Q: The target is the enamine deaminase RidA, with this sequence: MTTRSRSSGSAVADSSRRNHSSASPFESIYGYSRAVRVGSRIDVAGCAPIEPDGTSTPGDAGAQAARCIAIIGEALEALGGSFADVVRTRMYITDAADADLVGLAHGAAFKNIRPASTMLVVPALIRPEWKVEIEAEAIIEK

The starting nanobody, numbered sequentially along its chain, is: DVQLQASGGGSVQAGGSLRLSCVASQNKNPRYIDGWYRQVPGSQRERVALILFDTPMYAGSVEGRFTISRDNAKNSIYLQMNNLKPEDSAVYYCRADRKSAYWGQGTQVTVSS

Predicted starting complex, target first:
């Protein structure tokens, strides 16, 4: 339950704001959340390929993309959503040669959901070993 | 924390088969990544096969020869390796969901020509 954005006394306000936190200490310092739900909408922050112990996911961009997507799934579940609710993904890669591997990982998770998707090549991600970062938006329908 | 330990490795001649196994965590929700990596000395660990939820993803070099599977009743993941080649020789590591950060020693596969 979130207390921060709850509308009081409104007959229309079934929307509520729920911030979901990962274990990162930087969320409070830099002012961000793993994901935020407002009413039926969930926004999942960019997920980097990070293992539970904080190390970077080993392997190719396909393996890293799969990890990013798993983190997205965990965040959705924490806020009452699922992959079936995803309407938008954005994928940021550091090497155009990795586009097919990342696309296949995305397809493994989303082939029956087919969200609107963007893939862009960027100069770098924050850690040099990160080949991909993925964010997502979801809308939970009644 | 318990390290993931792959088993079932060994020596085999080219063209042979081996079946690797590993105990995986039983996570009810969400369905996670299970899979296999391999490493030769002096190289980085490479993906061999992953199951992302229920969809397998194979490295191009093993597609058609290797099959990844999962048995949730036994909390196990498997890698059936057929038509093995000398270039498949490596230490094989399993990845099970939240336990991939604890790789263990892996299991050696050696394919002689």
């Amino acid at each position: 339950m979130t207390t921060r954005s709850r509308s009081s006394g409104s007959a229309v306000a079934d929307s509520s704001r729920r911030n979901h936190s990962s274990a990162s200490p930087f969320e409070s310092i830099y002012g961000y959340s793993r994901a935020v739900r407002v009413g039926s909408r969930i926004d999942v922050a960019g997920c980097a390929p990070i293992e539970p112990d904080g190390t970077s996911t080993p392997g190719d961009a396909g393996a890293q993309a799969a990890r990013c997507i798993a983190i997205i799934g965990e965040a959705l579940e924490a806020l009452g959503g699922s992959f079936a609710d995803v309407v938008r993904t954005r994928m940021y890669i550091t090497d155009a040669a990795d586009a097919d591997l990342v696309g296949l990982a995305h397809g493994a998770a989303f082939k029956n959901i087919r969200p609107a998707s963007t893939m862009l090549v960027v100069p770098a991600l924050i850690r040099p070993e990160w080949k991909v970062e993925i964010e997502a938006e979801a809308i939970i329908e009644k | 924390d318990v390290q993931l330990q792959a088993s079932g490795g060994g020596s085999v001649q080219a063209g042979g088969s081996l079946r690797l196994s590993c105990v995986a965590s039983q996570n009810k929700n969400p369905r996670y990544i299970d899979g296999w990596y391999r490493q030769v000395p002096g190289s980085q660990r490479e993906r061999v096969a992953l199951i992302l939820f229920d969809t397998p993803m194979y490295a191009g070099s093993v597609e058609g020869r290797f099959t990844i599977s999962r048995d949730n009743a036994k909390n196990s993941i498997y890698l059936q390796m057929n038509n093995l080649k000398p270039e498949d020789s490596a230490v094989y590591y399993c990845r099970a969901d939240r336990k991939s950060a604890y790789w263990g020693q892996g299991t050696q596969v050696t394919v002689s020509s």

A: All structures and changes in binding described here are predictions, not measurements.

Q: What does A101V in the binder's CDR3 do?

A: It ranks far better and becomes the template. Alanine touches only target P52, while valine also reaches R67. The larger, branched side chain probably fills that space more fully, outweighing a lost hydrogen bond between binder Y37 and the backbone of target P58.

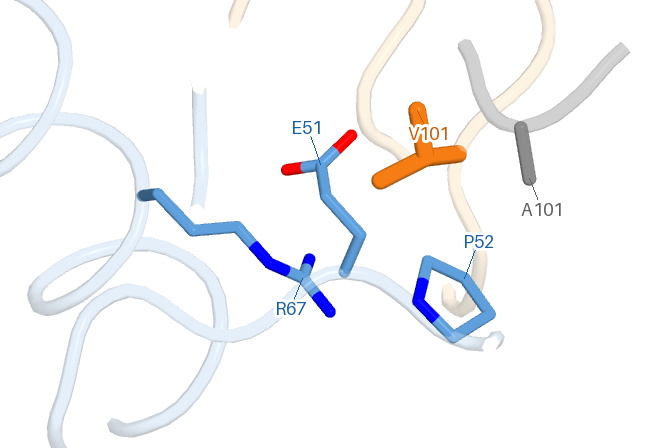
A101V beside target E51, P52 and R67, with the old side chain in gray (overlaid on the new pose), the new in orange and target residues in blue. Throughout, dashed lines are the polar contacts of just the one model drawn; a bond that most other predictions lack is treated as absent in the text.

Q: What about R95P, D97E and V101P, all in CDR3?

A: The variant ranks far worse, with no reliable placement on the target. In the template, binder R95 and D97 form salt bridges with target E51 and R67. Proline removes R95's charge, and two prolines may distort the loop, but the effects cannot be separated.

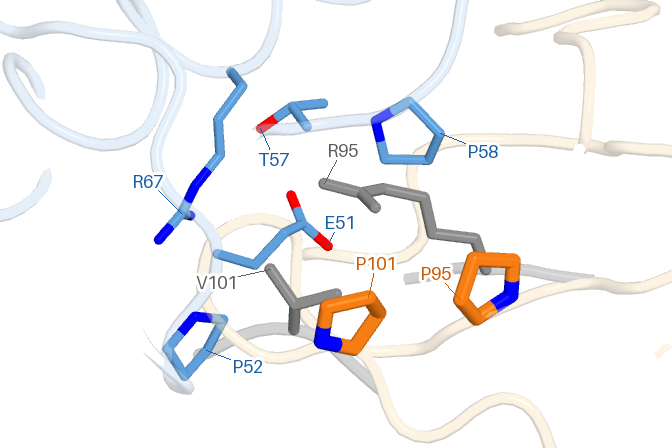
V101P and R95P, overlaid on the template's pose, near target E51, P52 and R67.

Q: And L50Y in CDR2, with R95H and D97E?

A: This also ranks far worse, and its position is uncertain. Binder L50 grazes target A63 and A66, where tyrosine may be too bulky. Histidine would probably lose the salt bridge to E51, and glutamate lengthens R67's partner.

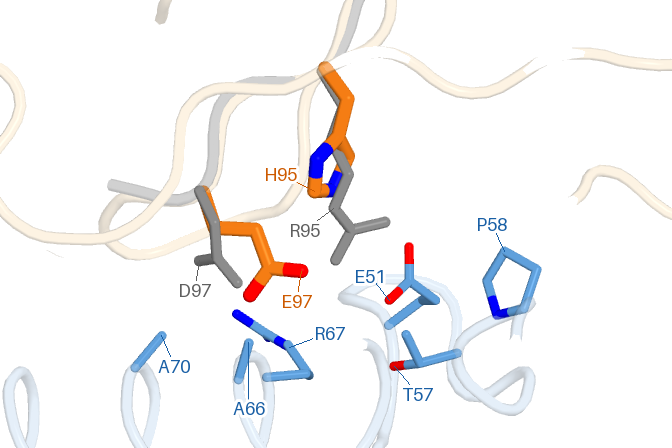
D97E and R95H, overlaid on the template's pose, near target E51 and R67.

Q: How does K99F in CDR3 fare?

A: It ranks about the same, so the template stays. Lysine and phenylalanine both rest against target E74, suggesting that the positive charge adds little here.

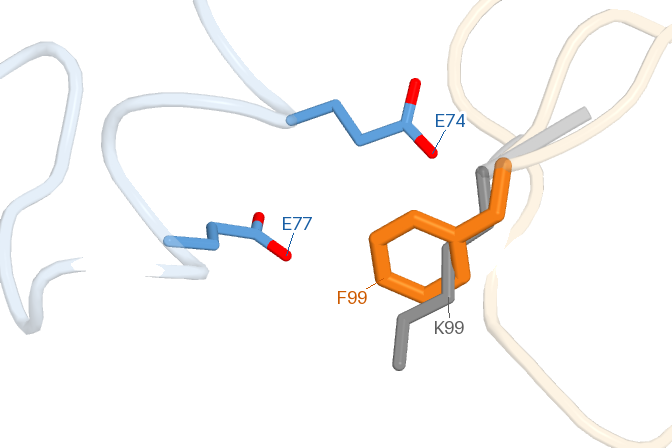
K99F beside target E74 and E77.

Q: What happens with L50F alone?

A: It ranks far worse, with no dependable binding arrangement predicted. Although leucine only brushes target A63 and A66, that need not mean there is spare room. A rigid ring may not fit against this helix.

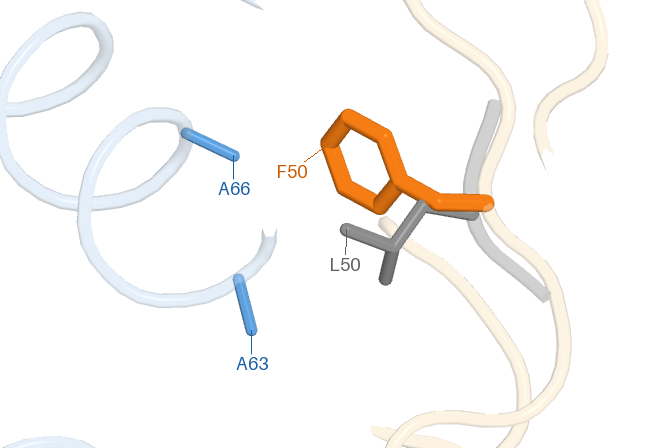
L50F, overlaid on the template's pose, near target A63 and A66.

Q: Suppose CDR2 takes L52P and F53L, and CDR3 takes D97A?

A: That ranks far worse and cannot be placed with confidence. Binder L52 and F53 cover a hydrophobic patch of target F83, A105, A108 and A109. Proline could bend this loop, while alanine gives up the salt bridge to R67. No single replacement can be blamed.

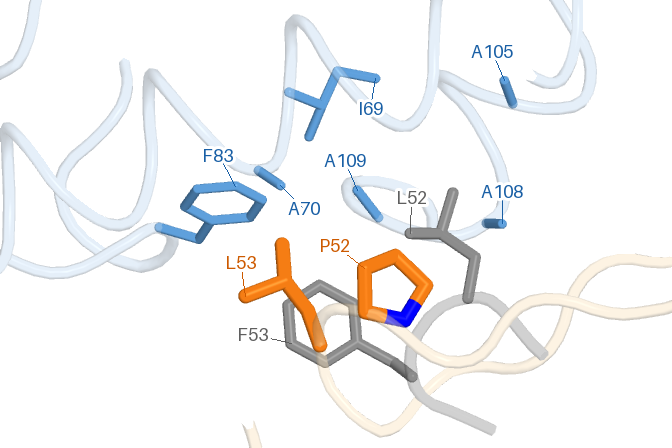
F53L and L52P near target F83, A105, A108 and A109.

Q: What of R31F and I33V in CDR1, together with F53L?

A: This trial ranks better, and all three enter the template. Binder position 31 makes no steady contact before or after. V33 keeps target A66 but loses A70, and L53 meets F83 and A109 just as phenylalanine does. These contacts do not explain the gain, and no replacement is isolated.

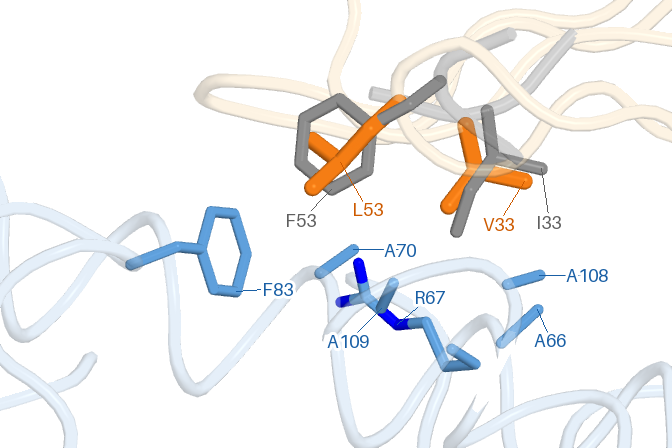
F53L and I33V near target A66, A70, F83 and A109.

Q: Does P30R in CDR1 matter?

A: The ranking is essentially unchanged, and proline stays. Neither side chain has a lasting contact with the target, so the added charge seems to find no partner.

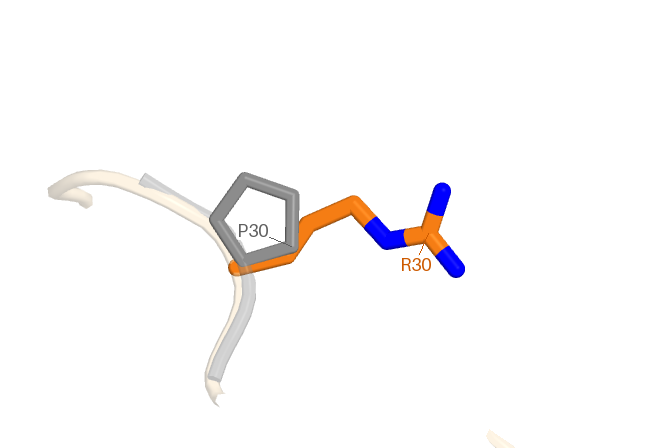
P30R, with no target residue close enough to be drawn.

Q: How about L52Y, D97Y and R98H?

A: Together they rank far worse, leaving the binder's placement unclear. Tyrosine may crowd the space L52 fills among target A66, A105 and A108. The other replacements remove the charged partners of target R67 and E77.

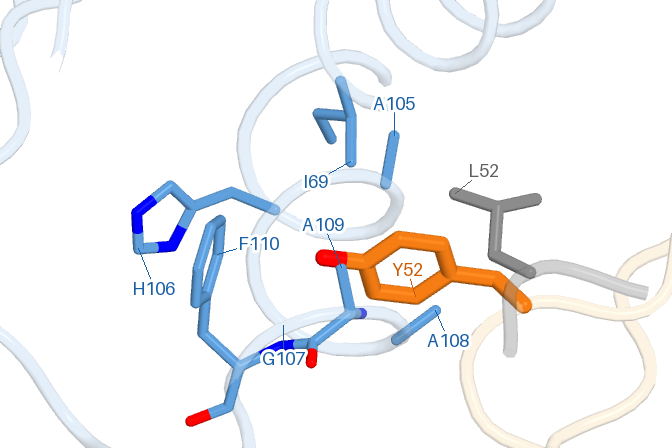
L52Y, overlaid on the template's pose, near target A105, A108 and A109.

Q: And L52G by itself?

A: With glycine the design ranks far worse and has no trustworthy position on the target. Removing the side chain probably leaves those three target alanines uncovered and loosens CDR2. This trial isolates binder L52 as important.

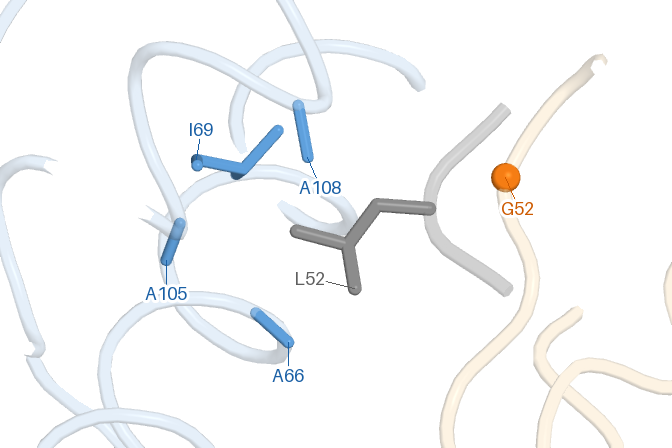
L52G, overlaid on the template's pose, near target A66, A105 and A108.

Q: What does D97L do?

A: It ranks far worse. Aspartate touches target R67 and A70 and forms a salt bridge with R67, whereas leucine touches P52 and R67 with no charge to offer. Elsewhere, binder L50 gains contact with A66 and R95 is no longer near the like charge of R67, but V101 loses R67 and T55 loses its hydrogen bond to target K111. The missing salt bridge is the likeliest cause.

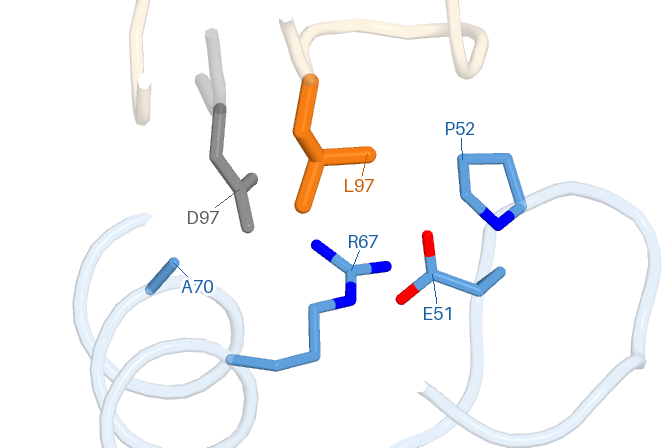
D97L among target E51, P52, R67 and A70.

Q: What comes of Y32W in CDR1?

A: It ranks level with the template, which keeps tyrosine. Y32 lies against target A70, G73 and F83, and hydrogen bonds to E77 and the G73 backbone. Tryptophan loses both bonds but spreads onto E74 and E77, so broader contact may compensate.

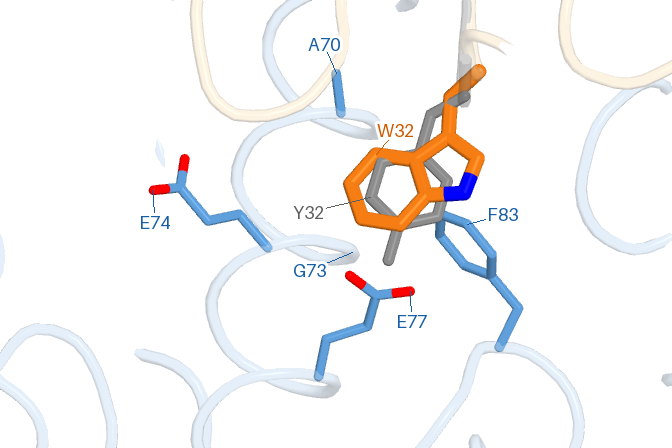
Y32W beside target A70, G73, E74, E77 and F83.

Q: And Y32H with L52E and R95F?

A: The combination ranks far worse, and no convincing complex emerges. Histidine shrinks the ring at binder position 32, glutamate brings a charge to the target's alanine patch, and phenylalanine cannot form the salt bridge with E51. Any of these could contribute.

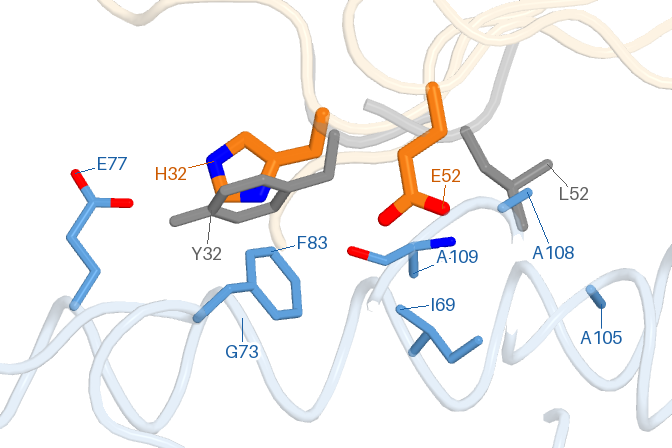
L52E and Y32H, overlaid on the template's pose, near target G73, E77, A105 and A108.

Q: What about L50K, L53H and D97T?

A: They rank far worse, again without a reliable placement. Binder L50 against target A63, and L53 against F83 and A109, give way to polar residues that seem ill suited to those surfaces. Threonine also removes the charge facing R67.

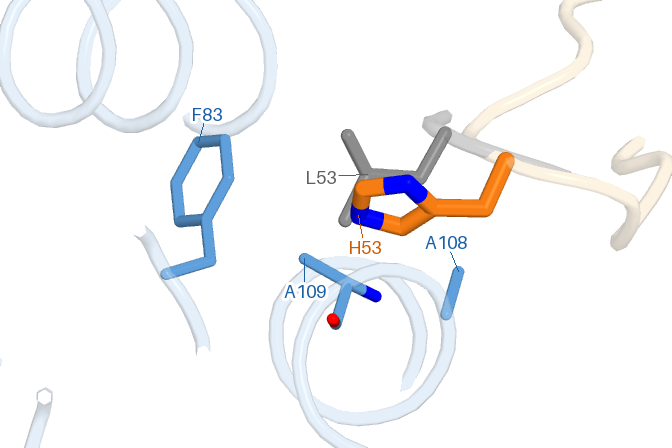
L53H, overlaid on the template's pose, near target F83, A108 and A109.

Q: How do Y32T, L50W and K99H fare?

A: This set ranks far worse, with its docking uncertain. Threonine lacks tyrosine's reach, and tryptophan may crowd target A63, in line with L50F. Binder K99 only skims target E74 and E77, so its replacement seems a less likely cause.

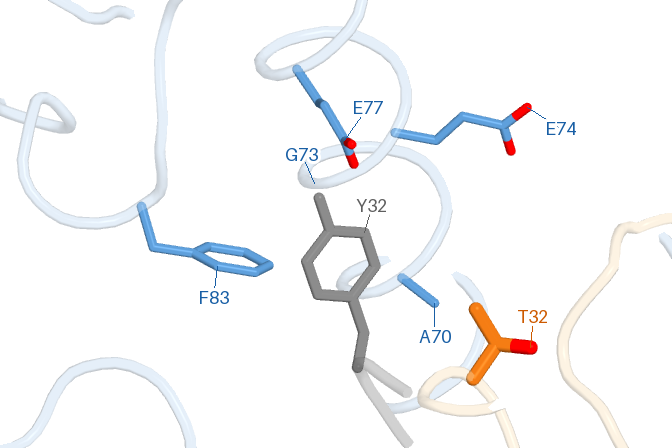
Y32T, overlaid on the template's pose, near target A70, G73, E77 and F83.

Q: Which design is best overall?

A: The template carrying R31F, I33V, F53L and A101V ranks far better than the start, and its interface is predicted with confidence: DVQLQASGGGSVQAGGSLRLSCVASQNKNPFYVDGWYRQVPGSQRERVALILLDTPMYAGSVEGRFTISRDNAKNSIYLQMNNLKPEDSAVYYCRADRKSVYWGQGTQVTVSS

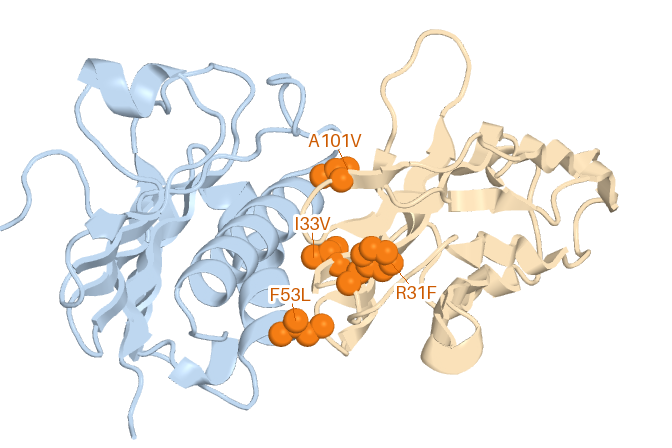
The final complex, with the target pale blue, the binder pale orange and side chains that differ from the start as orange spheres.

Q: What does this target want from a binder?

A: The predictions favor moderate hydrophobic side chains against its alanine-rich helices: binder V33 on A66, L50 on A63, L52 among A66, A105 and A108, and L53 on F83 and A109. They also favor valine over alanine at binder position 101, against P52 and R67, and accept tyrosine or tryptophan at 32.

Around these sit charge pairs. Binder D97 with target R67 has the clearest support. Binder R95 with E51 and R98 with E77 are changed only in combinations, so their weight is less certain. Binder R47 pairs with D60, T55 bonds to K111, M57 touches A105, and Y37 and W103 meet P58, all untested.

Binder positions 30 and 99 tolerate the single replacements tried. The predictions argue against an aromatic ring at 50, stripping the side chain from 52 and removing the negative charge at 97.